Biochemist: The binder covers a largely helical surface, with hydrophobic and charged side chains, on a HEAT repeat domain-containing protein from Bacteroidota.

The target is: MNKDTLKEWINTLEKGKFIEKMVAAKALKQISEHTPEVLVPCYPAFLKILADKNVKVAWATLFLLTPMAVLKPELAFENLGLFAQIADGDSVIARDQYVKILTELATHAVYKETCLTLLLDEVLKAPVNQLPAYAKSAVSVIDREHAKPLKGLIISRLPEVEDYPPKTRKLQQLIKQLHQL

The starting design, a 75-residue minibinder, is: SEEEIKELKEKRENLRWLIADHKLARDIFLEFMERTKKAGQDGHYKSFKGDRKEVKKIIKKLKKQLKETKEKLAQ

Here is the predicted structure of the unmutated complex.
């Protein structure tokens, strides 16, 4: 619809004031969800913006990169170190996106071993509230070699969710799925 | 005058765009509030709640200006 809007959003995300940057990030996120291919040429700009002094802008920028991992898995893989660094901060927003990117990349044979290793580490250290979702993500891309280690990780964390029946039920379902592999 | 009407119509459209833009910021702050609350990150939750409250105040001011502009155009 807006012909030069993409260039304006990128410029605003780079140089705007905080609220303007968050407006741009949300607008670009909507584009990334519907027509992510138009954002591919902007990938270098997004990588630069991940270093923004305001970490909320960096988190929002990583948020918009998740759909692009489908289109450009090689670019996402090349920059996993940067994404991991942001995810290791004190932010569930960034960590959720990192886990999603790892899960997507693990669907590709060339990246699978590395990304499964990293994903199992994320399940090991997942916050309790995120544990069922991260475990589900890992199960969705698991192979026979990693099924037993993942099952063991999930079993070891069951005591942490014993007071939360929906979480317990979800983890037990995943354990059953892994057992049948 | 025709010039005054043109300027008021331009202001009306600019205000509509600004309101729509700020609603986008409101929405991402709400999403981040919900994610941080679910994760038990109360510090981040409160910070995004403050951000959302600030942008809601801006939207309210812009909506008041839009109403005033529409009233002038109706004269």
């Amino acid at each position: 619809m807006n012909k030069d809007t993409l260039k304006e959003w990128i410029n605003t995300l780079e140089k705007g004031k905080f609220i303007e940057k968050m407006v741009a990030a949300k607008a670009l996120k909507q584009i990334s969800e519907h027509t992510p291919e138009v954002l591919v040429p902007c990938y270098p700009a997004f990588l630069k913006i991940l270093a923004d002094k305001n970490v909320k802008v960096a988190w929002a920028t990583l948020f918009l990169l998740t759909p692009m991992a489908v289109l450009k898995p090689e670019l996402a893989f090349e920059n996993l170190g940067l994404f991991a660094q942001i995810a290791d901060g004190d932010s569930v927003i960034a960590r959720d996106q990192y886990v999603k990117i790892l899960t997507e990349l693990a669907t590709h044979a060339v990246y699978k071993e590395t990304c499964l290793t990293l994903l199992l580490d994320e399940v090991l250290k997942a916050p309790v509230n995120q544990l069922p979702a991260y475990a589900k993500s890992a199960v969705s891309v698991i192979d026979r070699e990693h099924a037993k280690p993942l099952k063991g990780l999930i079993i070891s964390r069951l005591p942490e969710v014993e007071d939360y029946p929906p979480k317990t039920r979800k983890l037990q379902q995943l354990i059953k799925q892994l057992h049948q592999l | 005058s025709e010039e005054e009407i043109k300027e008021l119509k331009e202001k009306r459209e600019n205000l509509r765009w600004l309101i729509a833009d700020h609603k986008l910021a409101r929405d991402i702050f709400l999403e981040f509030m919900e994610r941080t609350k679910k994760a038990g990150q109360d510090g981040h939750y409160k910070s995004f709640k403050g951000d959302r409250k600030e942008v809601k105040k801006i939207i309210k001011k812009l909506k008041k200006q839009l109403k005033e502009t529409k009233e002038k155009l109706a004269q």

Structural biologist: Every structure and binding outcome here is a computer prediction, not a measurement. We compare each design with the best design so far.

Biochemist: In the binder's first helix, Phe32 packs against target Met22, Ala60, Phe63 and Ile93. What does Phe32→Gln do?

Structural biologist: It is expected to hurt badly. No reliable pose emerges, probably because a polar amide cannot replace the ring in that hydrophobic patch.

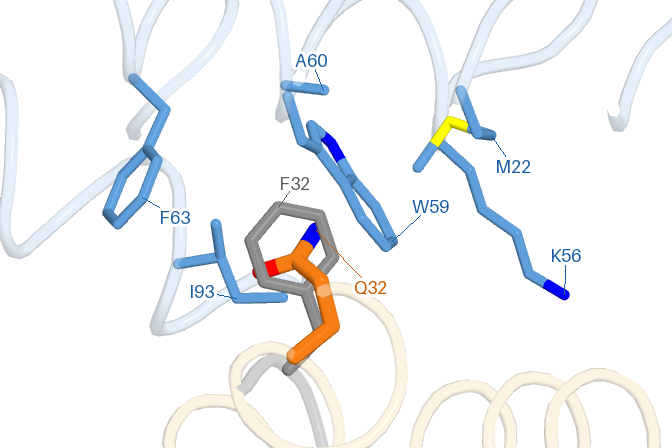
Phe32→Gln on the earlier pose, near target Met22, Trp59, Phe63 and Ile93, with the old side chain gray, the new orange and target residues blue. These views use one predicted model apiece and draw its polar contacts as dashes; only those that persist from model to model count as bonds in the text.

Biochemist: Further along, binder Lys38 hydrogen-bonds to target Asn129 through a backbone contact. And Lys38→Gln?

Structural biologist: That is superior by the score and becomes the best design so far. The same bond remains, so the contacts don't explain the gain.

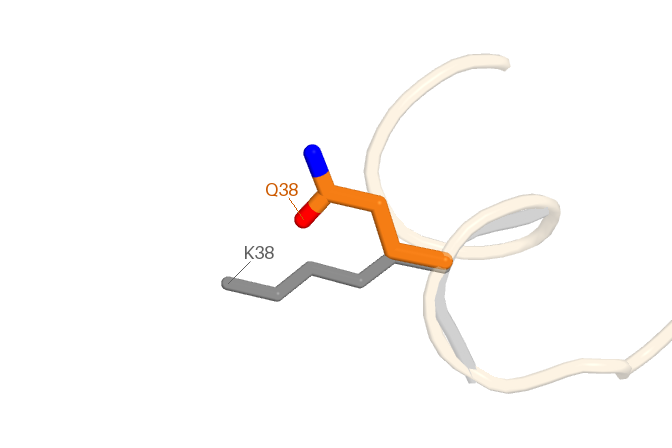
Lys38→Gln, with no target residue near enough to draw.

Biochemist: Binder His22, in the first helix, only grazes target Ile19 and Val23. How does His22→Met fare?

Structural biologist: It is predicted to bind more tightly, and we carry it forward. The methionine rests on Ile19, and binder Leu24 picks up Val23. A flexible, nonpolar chain likely suits these aliphatic neighbors better.

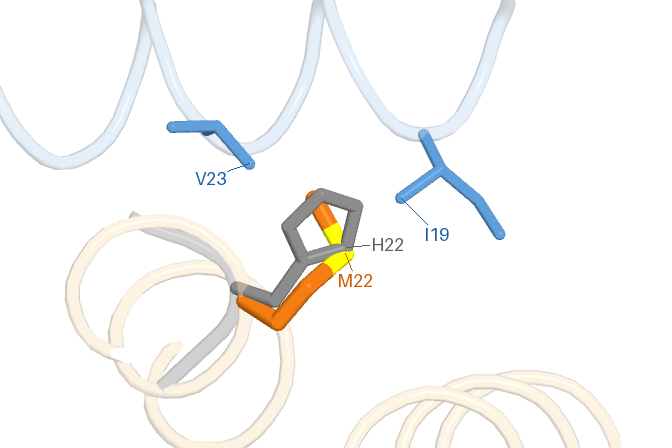
His22→Met beside target Ile19 and Val23.

Biochemist: What about Thr69→Val, in the second helix, where the threonine makes no lasting target contact?

Structural biologist: Predicted binding is about the same, so threonine stays. Valine makes no lasting contact either.

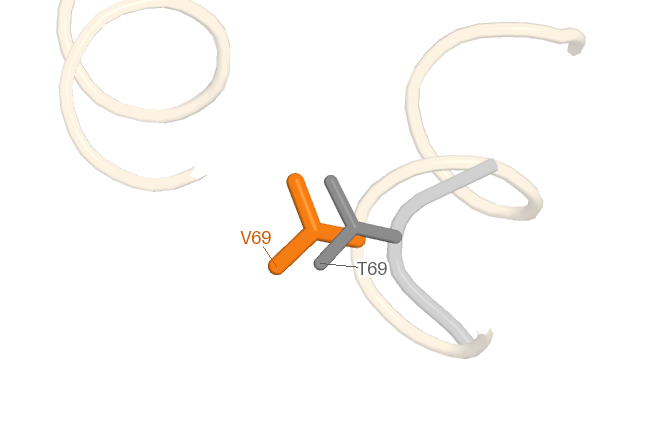
Thr69→Val, with no target residue within drawing range.

Biochemist: In the binder's loop, Gln41 touches target Val92 and hydrogen-bonds to its backbone. What comes of Gln41→Glu?

Structural biologist: It is expected neither to help nor to hurt, and is not kept. Glutamate retains the backbone bond and adds one to target Ser91, while binder Glu31 loses its salt bridge to target Lys26. Gains and losses may cancel.

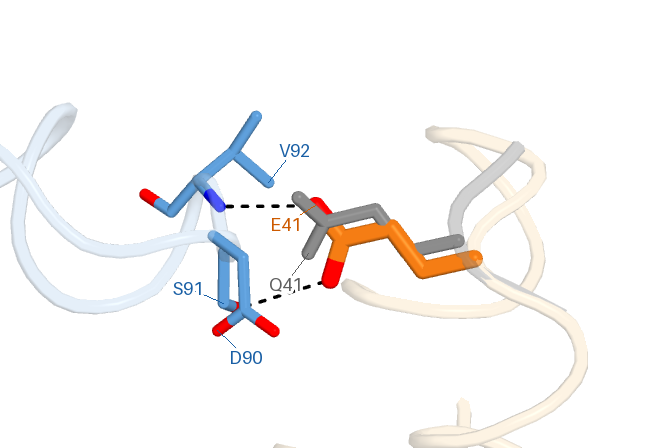
Gln41→Glu beside target Asp90, Ser91 and Val92.

Biochemist: Binder Gln38 has the backbone bond to target Asn129. What if Gln38→Lys restores the original residue?

Structural biologist: The two are level by the score, so glutamine stays. The bond persists, and glutamine's earlier advantage doesn't reappear in this background, so I would treat it cautiously.

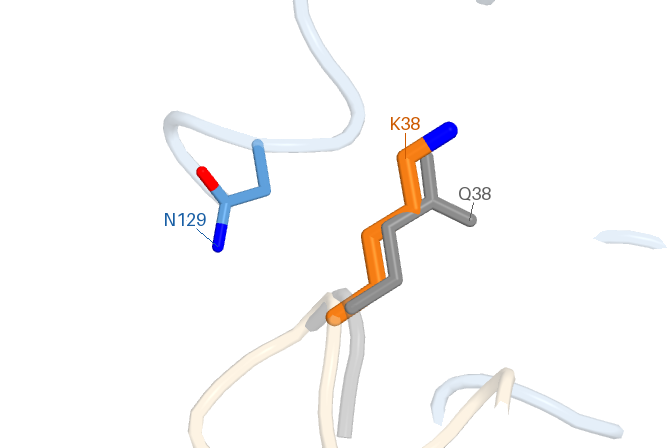
Gln38→Lys near target Asn129.

Biochemist: Asp51, in the binder's second helix, lies against target Phe18 and forms a salt bridge with Lys56. And Asp51→Gln?

Structural biologist: That design is expected to be a much weaker binder. It adopts a different pose, with the glutamine against target Leu124. The charge pair probably helps hold the helix in place.

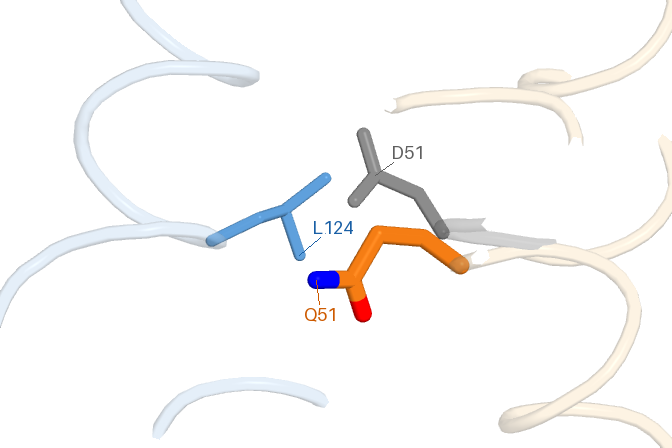
Asp51→Gln near target Leu124, with the old binder laid onto the new pose.

Biochemist: Back in the first helix, Leu24 contacts target Val23, Lys26 and Ala27. What does Leu24→Tyr give?

Structural biologist: It is predicted to diminish binding. Tyrosine keeps those contacts and hydrogen-bonds to target Gln30, but the bridge from binder Glu31 to Lys26 goes. The ring may fit awkwardly despite its extra bond.

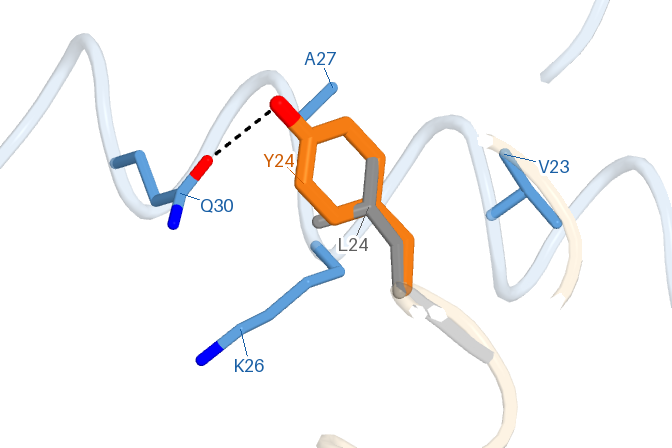
Leu24→Tyr beside target Val23, Lys26, Ala27 and Gln30.

Biochemist: And Leu24→Ile, against the same target residues?

Structural biologist: It is far inferior by the score. Isoleucine misses Ala27, and binder Glu31 loses both its Lys26 bridge and its contact with target Phe63. Branching next to the backbone probably gives the wrong shape here.

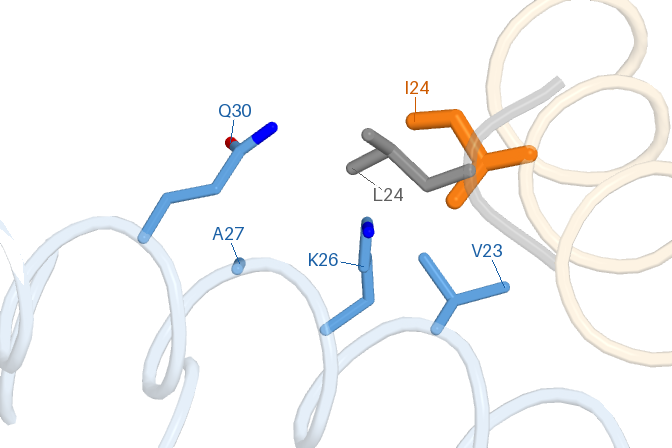
Leu24→Ile beside target Val23, Lys26, Ala27 and Gln30.

Biochemist: Binder Phe32 still sits on target Met22, Ala60, Phe63 and Ile93. How about Phe32→Tyr?

Structural biologist: The design is predicted to bind far more weakly. The ring loses Ala60, and binder Leu24 slips off target Val23 and Ala27. Together with the glutamine result, this suggests a site that rejects polar groups.

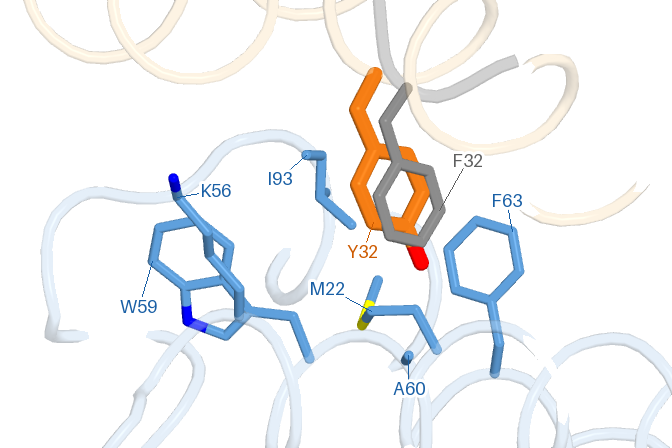
Phe32→Tyr among target Met22, Trp59, Ala60, Phe63 and Ile93.

Biochemist: What does Gln38→His do, at the binder's backbone bond to target Asn129?

Structural biologist: No real change in binding is predicted, and we leave it aside. The bond survives, as a backbone interaction often can when side chains change.

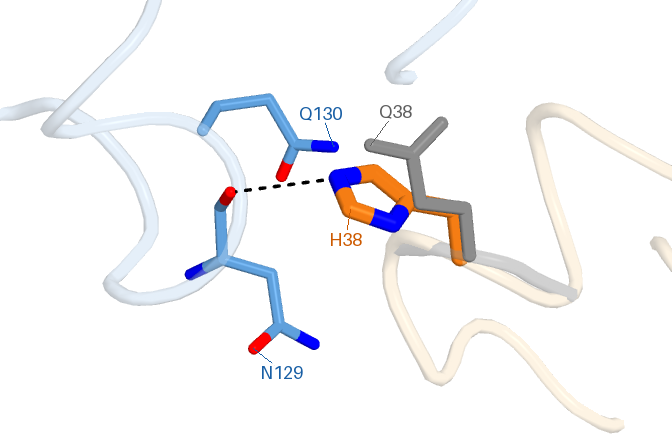
Gln38→His near target Asn129 and Gln130.

Biochemist: Phe48, in the binder's second helix, leans on target Lys56, Trp59 and Ile93. And Phe48→Trp?

Structural biologist: It is expected to bind about equally well, so phenylalanine remains. Tryptophan also reaches target Met22, though binder Leu24 and Glu31 lose contacts. There seems to be room for a larger ring, without net benefit.

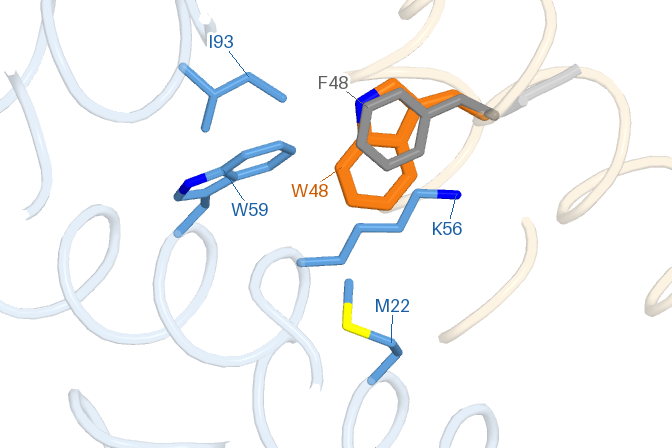
Phe48→Trp beside target Met22, Lys56, Trp59 and Ile93.

Biochemist: Ala25, in the binder's first helix, just brushes target Ile19 and Val23. What happens with Ala25→Ile?

Structural biologist: It is predicted to diminish binding sharply, with no dependable pose. Alanine's light contact may reflect a gap too narrow for anything bulkier.

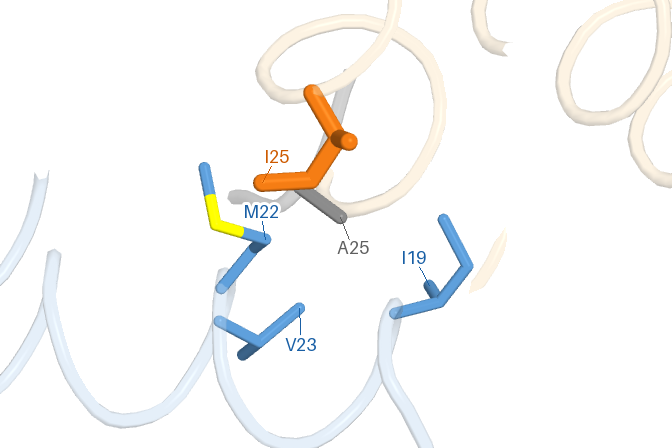
Ala25→Ile beside target Ile19, Met22 and Val23.

Biochemist: What about Leu24→Met, where the binder meets target Val23, Lys26 and Ala27?

Structural biologist: That substitution is expected to hurt. Methionine misses Val23, and binder Glu31 again loses its Lys26 bridge. That bridge also breaks in designs that hold level, so leucine's shape is the likelier explanation for all the results here.

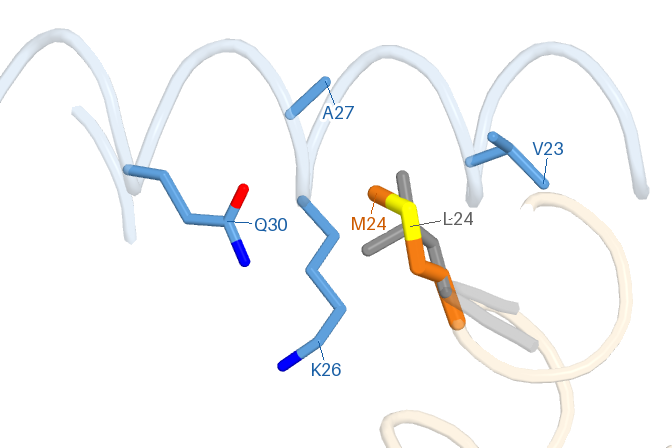
Leu24→Met beside target Val23, Lys26, Ala27 and Gln30.

Biochemist: And Ala25→Val, at the binder's light contact with target Ile19 and Val23?

Structural biologist: A much weaker binder is expected, again without a trustworthy pose. Like isoleucine, valine may crowd the target or strain the helix with its branching.

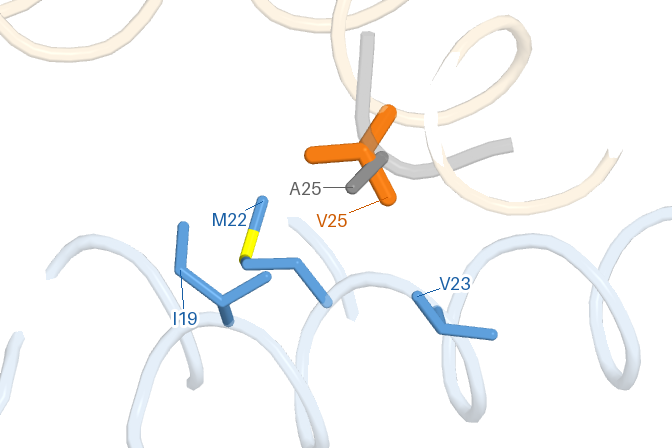
Ala25→Val beside target Ile19, Met22 and Val23.

Biochemist: How does Gln38→Asn affect the binder, given its backbone bond to target Asn129?

Structural biologist: It is essentially tied by the score and is not adopted. The bond holds with the shorter amide, so this position appears tolerant.

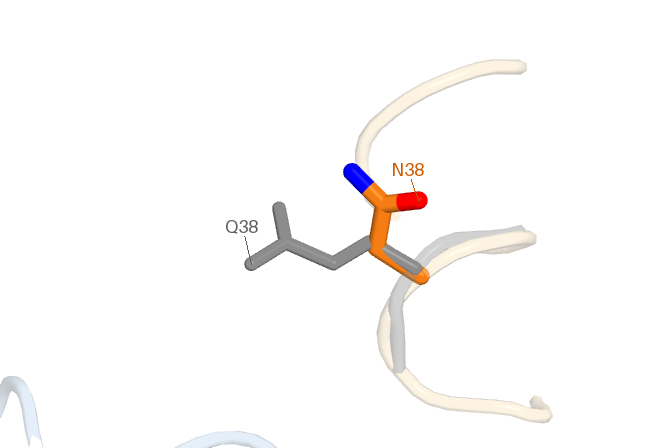
Gln38→Asn, with no target residue close enough to show.

Biochemist: Arg35, in the binder's first helix, touches target Phe63, pairs with Asp96 and lies near positively charged Lys100. What does Arg35→Ile do?

Structural biologist: It is predicted to boost binding and becomes the best design so far. Isoleucine packs against target Phe63 and Ile93. Binder Ile28 gains target Ala25, binder Glu31 pairs with target Lys29, and binder Phe32 trades Ile93 for Trp59. Nonpolar packing and relief from Lys100 repulsion probably outweigh the lost salt bridge.

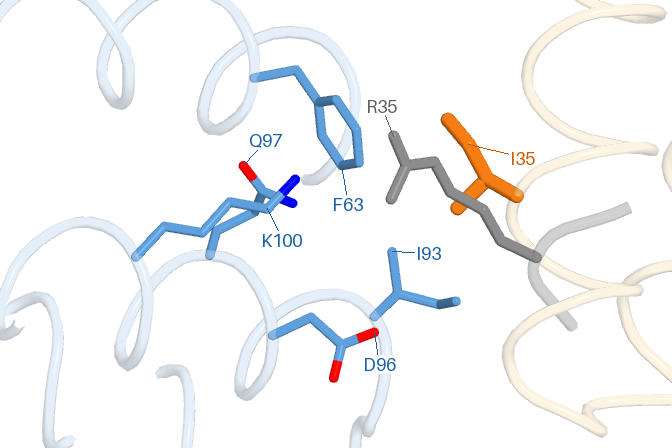
Arg35→Ile among target Phe63, Ile93, Asp96, Gln97 and Lys100.

Biochemist: Which design comes out best overall?

Structural biologist: The one combining Lys38→Gln, His22→Met and Arg35→Ile. It is predicted to bind far more tightly than the start, with a confidently modelled interface.

Its sequence is: SEEEIKELKEKRENLRWLIADMKLARDIFLEFMEITKQAGQDGHYKSFKGDRKEVKKIIKKLKKQLKETKEKLAQ

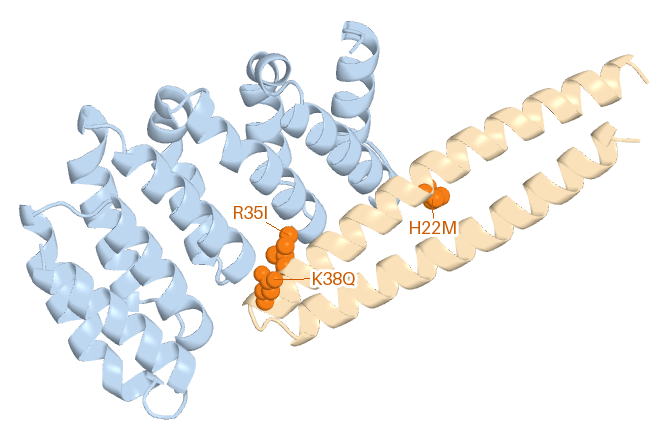
The final complex, with the target pale blue, the binder pale orange and side chains that differ from the start as orange spheres.

Biochemist: So what does this target want from a binder?

Structural biologist: The predictions favor a nonpolar center: binder Phe32 against target Met22, Trp59, Ala60 and Phe63, with binder Ile35 beside it and an aromatic ring at binder position 48. Around target Ile19 and Val23, they favor methionine at binder position 22, leucine at 24 and a small alanine at 25. Binder Asp51 should keep its negative charge facing target Lys56. Binder positions 38, 41 and 69 tolerate the substitutions tried. The things to avoid in the binder are polar groups at 32, larger branched residues at 25, reshaping Leu24, neutralizing Asp51 and, probably, positive charge near target Lys100.